User: Which surface of the target does this binder cover? The target is an archaeal DUF86 domain-containing protein, and the binder is an 87-residue minibinder.

Target: MDLVDKSRIEDKLANLENQLKSLQEKQSIPMGEYQKEGDLQAVVERRLQNSIQACIDIGMHIITEEGSRKPESYADIFTILEEMEVLDTELSNKLKEKAGFRNVLAHEYAQIMNDKVYKHLQDLETFKKFAESISNRFL

Starting binder: MDLFSEILRMFRDMPGLRAAKRYIANAERLLMAGGQVDEEERVRSMRRNMRGAIAFLERYLAEHGGELSEDEARKIRVGIILLRLWL

In silico complex, binder last:
């Protein structure tokens, strides 16, 4: 527990908070309007990708500093955090789903559907719960 | 354990944060008072206390940051992050 670099975790959490504040401002935009605005779509996609990446980066940092087993994928990062009892099963499963979605955002833009992105825009609570779990355990 | 309880525990040994702890305890009490007649007012009051805590903590860092240990300063900054995430 006391082996992790708390300052680096805090910096990542601050970045996550900045991304989420931007996304939260856009949650009230109706789906119909979201689907008409390419600039808005691009911003939301980027902020979601950055938010998920922040969670991945925090998890990897913790795993590395704790000397846990090496993850086999981004999703496995959250399995390892669950094994360490940092995350409960429900939160772990939601974050693993977001890791898969992040891969779509990063590499397969032509296959991104606005309704999937909009659905993730409506679930910022998963990120907030992750931040709480990390803070409670390591900070 | 809820958000507010976690932040109060984090601030336990920091007597200079008494005002922030009071705001956070009020927010926790309002969170736990579900089933009140005016739910909108309960939520508004809870958020008002959260904003009060944030404002106090930000001022405290500005005025006393040089007097805090790194651990104390970090706890205050993390407390602000958590309150802002849920505001």
């Amino acid at each position: 527990m006391d082996l992790v670099d708390k300052s680096r975790i805090e910096d990542k959490l601050a970045n996550l908070e900045n991304q989420l504040k931007s996304l939260q401002e856009k949650q009230s935009i109706p789906m119909g309007e979201y689907q008409k605005e390419g600039d808005l779509q691009a911003v939301v996609e980027r902020r979601l990708q950055n938010s998920i990446q922040a969670c991945i980066d925090i998890g990897m940092h913790i795993i590395t500093e704790e000397g846990s087993r090496k993850p086999e994928s981004y999703a496995d990062i959250f399995t390892i955090l669950e094994e360490m009892e940092v995350l409960d099963t429900e939160l772990s499963n939601k974050l693993k789903e977001k890791a898969g979605f992040r891969n779509v955002l990063a590499h397969e833009y032509a296959q991104i559907m606005n309704d999937k992105v909009y659905k993730h825009l409506q679930d910022l609570e998963t990120f907030k719960k992750f931040a709480e779990s990390i803070s409670n355990r390591f900070l | 354990m809820d958000l507010f309880s976690e932040i109060l525990r984090m601030f336990r040994d920091m007597p200079g944060l008494r005002a922030a702890k009071r705001y956070i305890a009020n927010a926790e009490r309002l969170l736990m008072a579900g089933g009140q007649v005016d739910e909108e007012e309960r939520v508004r009051s809870m958020r008002r206390n959260m904003r009060g805590a944030i404002a106090f903590l930000e001022r405290y860092l500005a005025e006393h940051g040089g007097e805090l240990s790194e651990d104390e300063a970090r706890k205050i900054r993390v407390g602000i992050i958590l309150l802002r995430l849920w505001l």

Model: It covers a mostly helical surface formed by target residues from Lys6 to Gln24 and from Glu125 to Leu139, where leucines and alanines lie among glutamates and lysines. All structures and binding effects here are computed, not measured. Each variant is compared with the parent, the best design up to that point.

User: What does W86E do, at the end of the binder's fourth helix?

Model: The predicted effect is negative. Binder Trp86 lies against target Glu125, Lys128 and Lys129, while the variant has no reliable docking position. Glutamate probably suffers from bringing negative charge near target Glu125 and Glu132, despite the neighboring lysines.

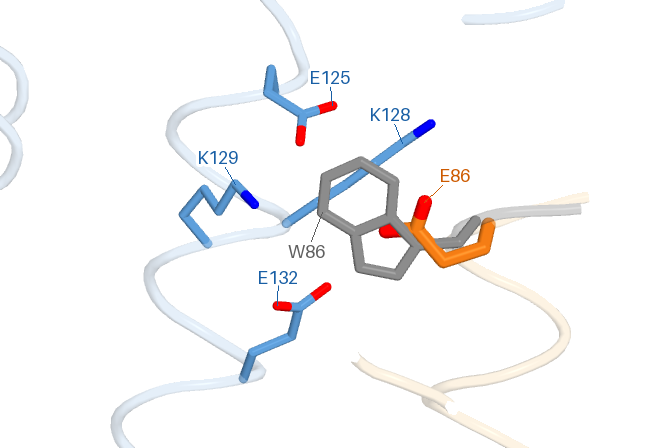
W86E beside target Glu125, Lys128, Lys129 and Glu132, with the old side chain gray, the new one orange and target residues blue. Dashes in these pictures mark polar contacts in a single prediction; the description keeps to bonds found in a majority of the models.

User: And E6V, in the first helix?

Model: Predicted affinity rises sharply. Binder Glu6 touches target Asn136 but sits near the like charge of Glu132. Valine keeps the Asn136 contact without the charge, which likely relieves repulsion. This variant becomes the parent.

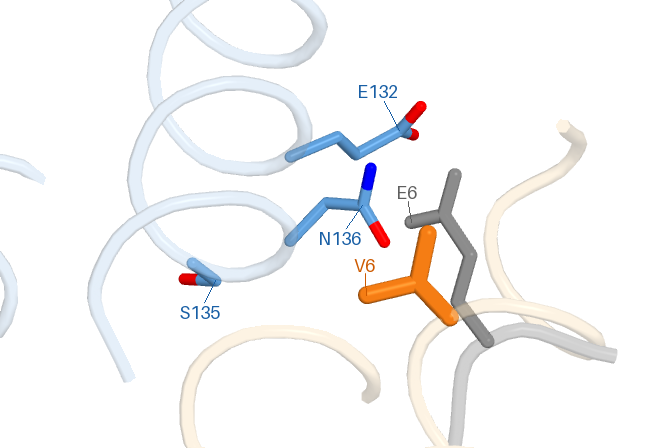
E6V with target Glu132, Ser135 and Asn136.

User: What about L85M, in the fourth helix?

Model: The modelled interaction gets stronger. Binder Leu85 contacts target Glu17 and Leu20 and makes a backbone hydrogen bond to Lys128. Methionine keeps all this and also nestles against Leu16, Lys128 and Ala131, so its longer, flexible chain seems to fill the space between the target helices better. L85M is carried forward with E6V.

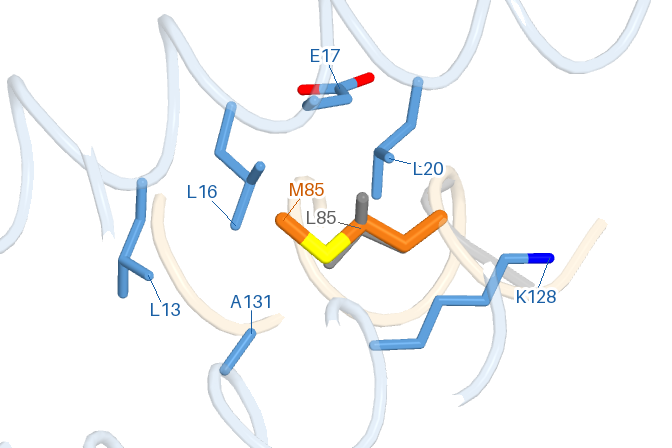
L85M among target Leu16, Glu17, Leu20, Lys128 and Ala131.

User: How does D71Q+L82F fare, in the same helix?

Model: It is predicted to bind much more weakly. In the parent, binder Asp71 forms a salt bridge with target Lys6, and binder Leu82 rests on target Ala131. The variant cannot be placed with confidence. The lost charge pair, crowding by the phenyl ring, or both could be responsible.

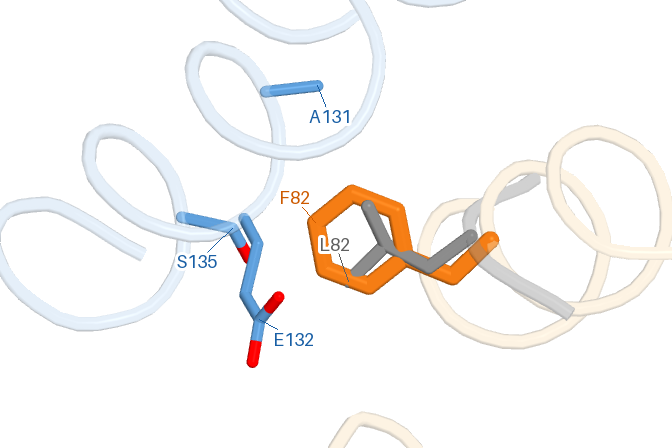
L82F near target Ala131, Glu132 and Ser135.

User: And K75L+L82S?

Model: The predicted effect is strongly negative. Binder Lys75 only grazes target Leu139, while binder Leu82 covers target Ala131, and with both replaced no dependable bound arrangement emerges. A small, polar serine plausibly leaves that nonpolar spot uncovered, though K75L may contribute.

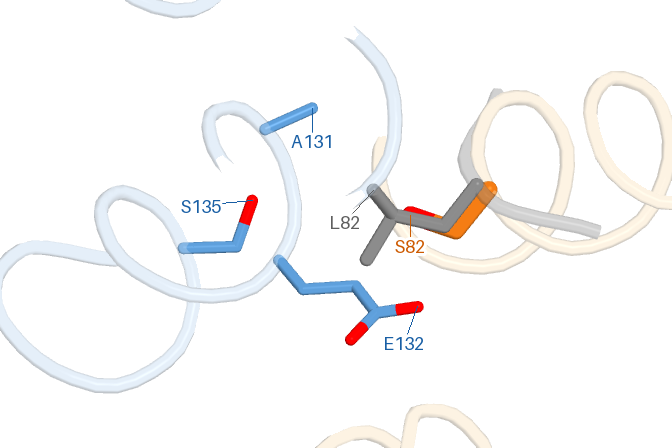
L82S, overlaid on the parent's pose, with target Ala131, Glu132 and Ser135.

User: What happens with R9N+R74H, in the first and fourth helices?

Model: Predicted affinity falls. Binder Arg9 hydrogen-bonds to target Asn136, whereas the shorter asparagine makes no lasting contact. Binder Arg74 lies along target Lys6 and Glu10, hydrogen-bonds to Ser7 and forms a salt bridge with Glu10. Histidine keeps the packing, reaches Leu139 and hydrogen-bonds to Glu10, but loses the bridge and the Ser7 bond. Contacts around target Glu132 also rearrange, and neither mutation can be singled out.

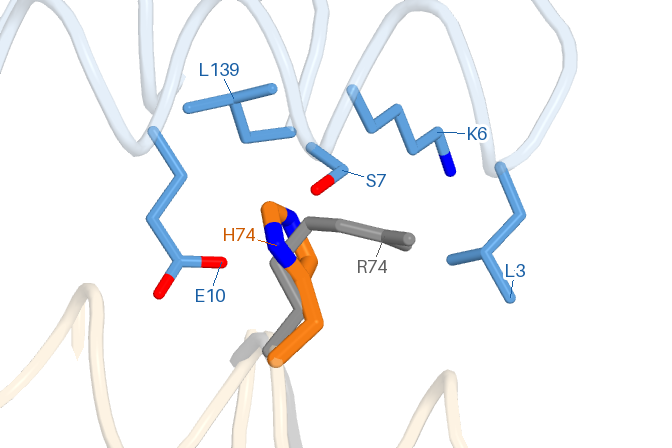
R74H with target Lys6, Ser7, Glu10 and Leu139.

User: What does R74N do alone?

Model: The modelled interaction gets weaker. Asparagine still touches target Lys6 and hydrogen-bonds to Ser7 and Glu10, but it lacks arginine's salt bridge and packing with Glu10. A neutral hydrogen bond apparently cannot replace a long, positive side chain here.

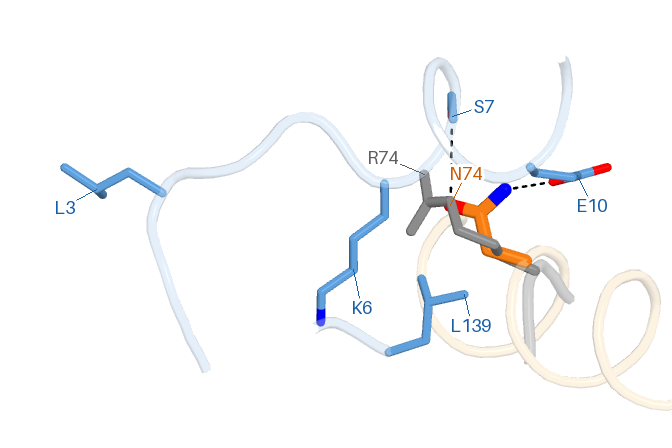
R74N with target Lys6, Ser7, Glu10 and Leu139.

User: And D2N, in the binder's N-terminal loop?

Model: Predicted affinity is essentially unchanged. Aspartate and asparagine both merely brush target Glu132, perhaps too lightly for the charge to matter. The parent stays as it is.

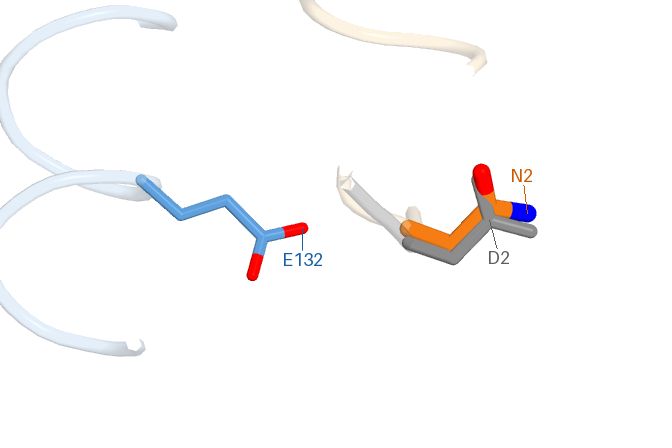
D2N beside target Glu132.

User: How about R9Q+R77Y, in the first and fourth helices?

Model: Predicted affinity falls steeply. Glutamine at binder position 9 loses the hydrogen bond to target Asn136. Tyrosine at 77 still leans on target Glu10 but cannot form arginine's salt bridge. Both losses may matter, and their shares cannot be separated.

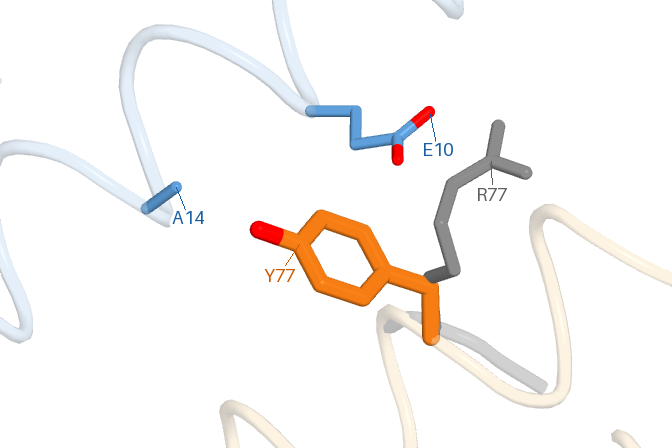
R77Y with target Glu10 and Ala14.

User: What comes of E70I+L87F, at opposite ends of the fourth helix?

Model: This variant is predicted to bind more weakly. Binder Glu70 skims target Ser7, and isoleucine has no stable partner. Binder Leu87, in the terminal loop, hardly reaches target Gln24, while phenylalanine gains a backbone hydrogen bond to it. Binder Trp86 also loses contact with target Lys129, but these small shifts do not clearly explain the result.

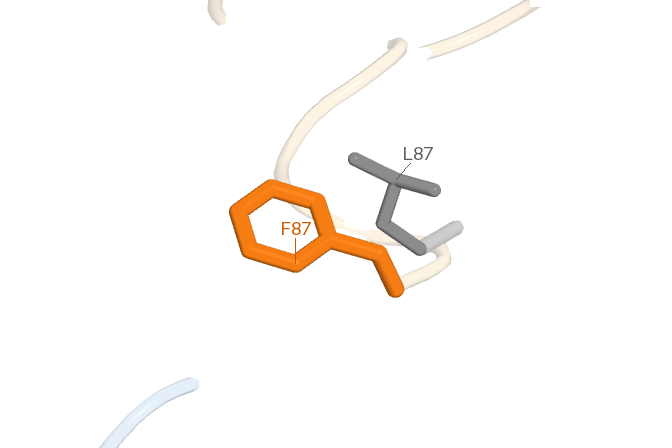
L87F, with no target residue near enough to draw.

User: And I24L+W86Q, in the second and fourth helices?

Model: The predicted effect is about neutral, so the parent is retained. Binder position 24 has no consistent target contact with either residue. Glutamine at 86 keeps the hydrogen bond that tryptophan makes to target Glu132 in this parent but gives up the ring's packing, and binder Met85 stops packing against target Lys128. Unless I24L compensates, the ring appears dispensable when its replacement is uncharged and can hydrogen-bond.

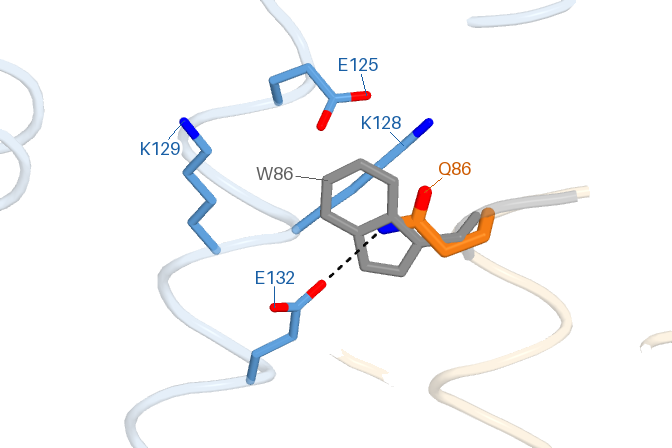
W86Q with target Glu125, Lys128, Lys129 and Glu132.

User: What about K75I+M85W?

Model: The modelled interaction gets much weaker. Isoleucine, like lysine, only grazes target Leu139, and tryptophan meets the same target residues as methionine. However, binder Arg77, Ile81 and Arg84 lose packing against target Glu10, Leu13 and Glu17, respectively. The bulky ring may nudge the helix away, although K75I cannot be excluded as a cause.

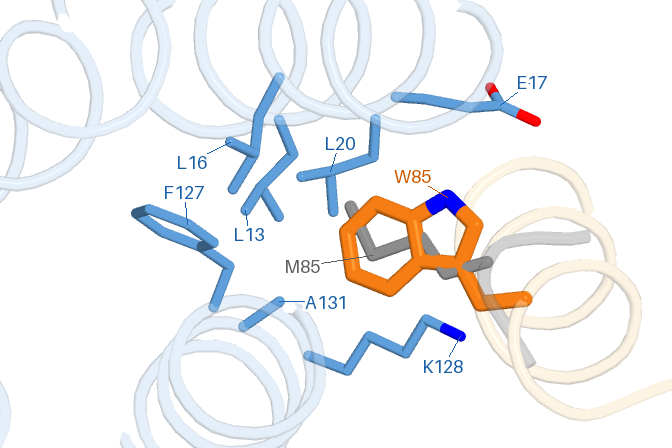
M85W among target Leu16, Glu17, Leu20, Lys128 and Ala131.

User: How does M1N+R84M do, at the N-terminus and in the fourth helix?

Model: Its predicted effect is negative. Binder residue 1 stays in marginal contact with target Glu132 and Asn136, and methionine at 84 rests on target Glu17 as arginine does. The contacts leave this unexplained, though losing a positive charge beside Glu17 is a possible cost.

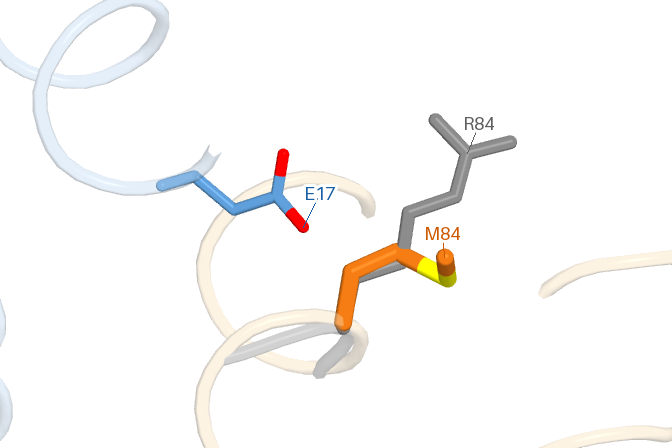
R84M beside target Glu17.

User: And R9N+I81N, in the first and fourth helices?

Model: The pair is predicted to bind far more weakly. In the parent, binder Ile81 sits on target Leu13, Ala14 and Glu17, and binder Arg9 bonds to target Asn136. The variant has no trustworthy placement. Burying a polar amide on that largely hydrophobic patch is probably costly, and losing Arg9 may add to it.

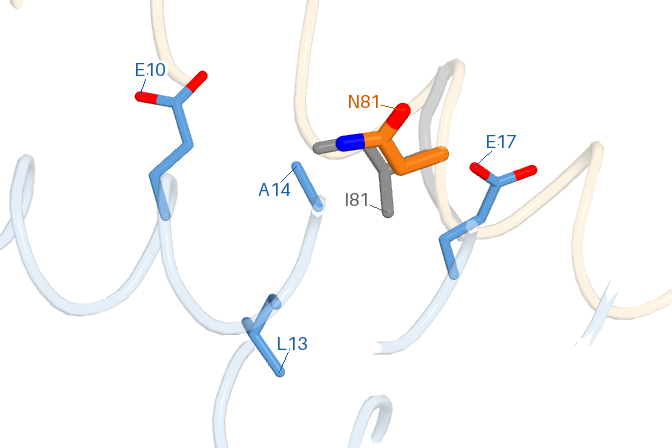
I81N with target Glu10, Leu13, Ala14 and Glu17.

User: What does V78L do, midway along the fourth helix?

Model: Predicted affinity falls a long way. Both residues contact target Glu10 and Leu139, and the visible loss is binder Met85's packing against target Lys128. That hardly accounts for so large a drop, but the longer leucine may disturb how the helix seats.

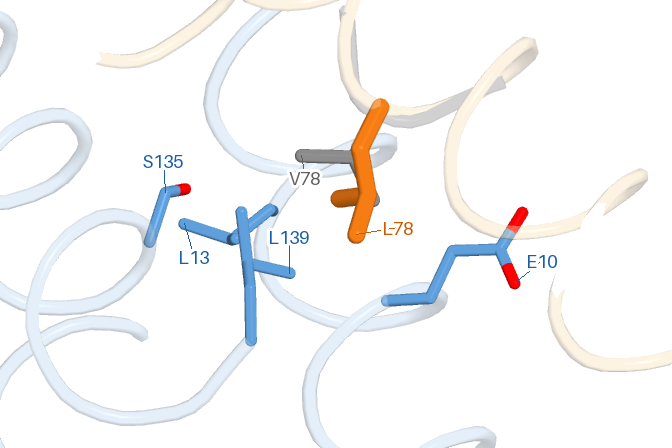
V78L with target Glu10, Leu13, Ser135 and Leu139.

User: What about D2N+L3P, where the first helix begins?

Model: This variant is predicted to bind more tightly and becomes the parent. Binder Asn2 makes a backbone hydrogen bond to target Glu132, which Asp2 only brushes, while proline gives up most of binder Leu3's contact there. Binder Met1 settles onto target Glu132, Ser133 and Asn136, although binder Trp86 lets go of Glu132. Since D2N alone is neutral, proline's rigidity likely reorients the terminus, alone or together with Asn2.

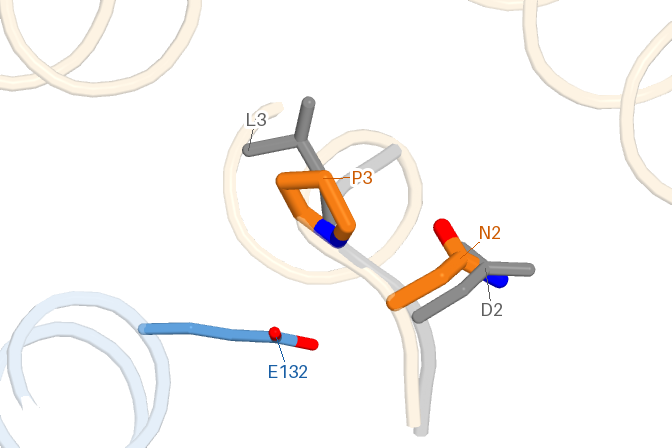
D2N+L3P beside target Glu132.

User: Which design ranks highest overall?

Model: The one carrying D2N+L3P+E6V+L85M. It is predicted to bind far more tightly than the start, with a confidently modelled interface.

Its sequence: MNPFSVILRMFRDMPGLRAAKRYIANAERLLMAGGQVDEEERVRSMRRNMRGAIAFLERYLAEHGGELSEDEARKIRVGIILLRMWL

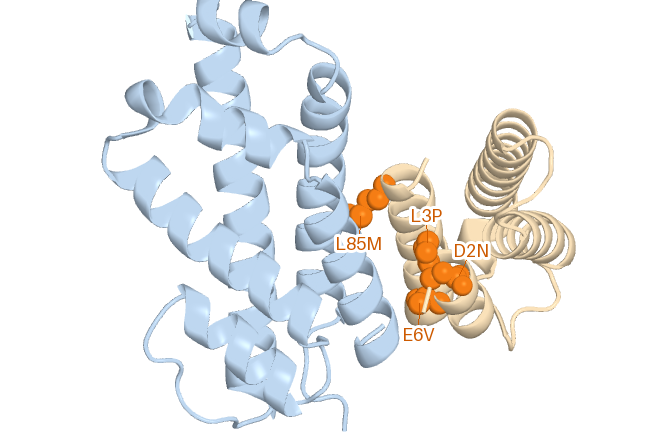
The whole final complex, with the target pale blue, the binder pale orange and the side chains that differ from the start as orange spheres.

User: So what does this target want from a binder?

Model: The predictions favor a fourth helix with a closely fitted hydrophobic face: compact Val78, aliphatic Ile81 and Leu82, and flexible Met85 reaching toward target Leu16, Leu20 and Ala131. Variants with leucine at 78, aromatic rings at 82 or 85, or polar residues at 81 or 82 rank far lower, though only V78L is seen in isolation.

Around that face, the predictions favor long, positive side chains, with binder Arg74 and Arg77 by target Glu10, binder Arg84 by target Glu17, and binder Arg9 hydrogen-bonding at target Ser135 and Asn136. The evidence is most direct for Arg74, since the others change only in pairs.

Near target Glu132, they favor uncharged binder residues: valine at 6, tryptophan or possibly glutamine at 86, and an Asn2 and Pro3 terminus with Met1 lying on the target. Glutamate at 6 or 86 is best avoided.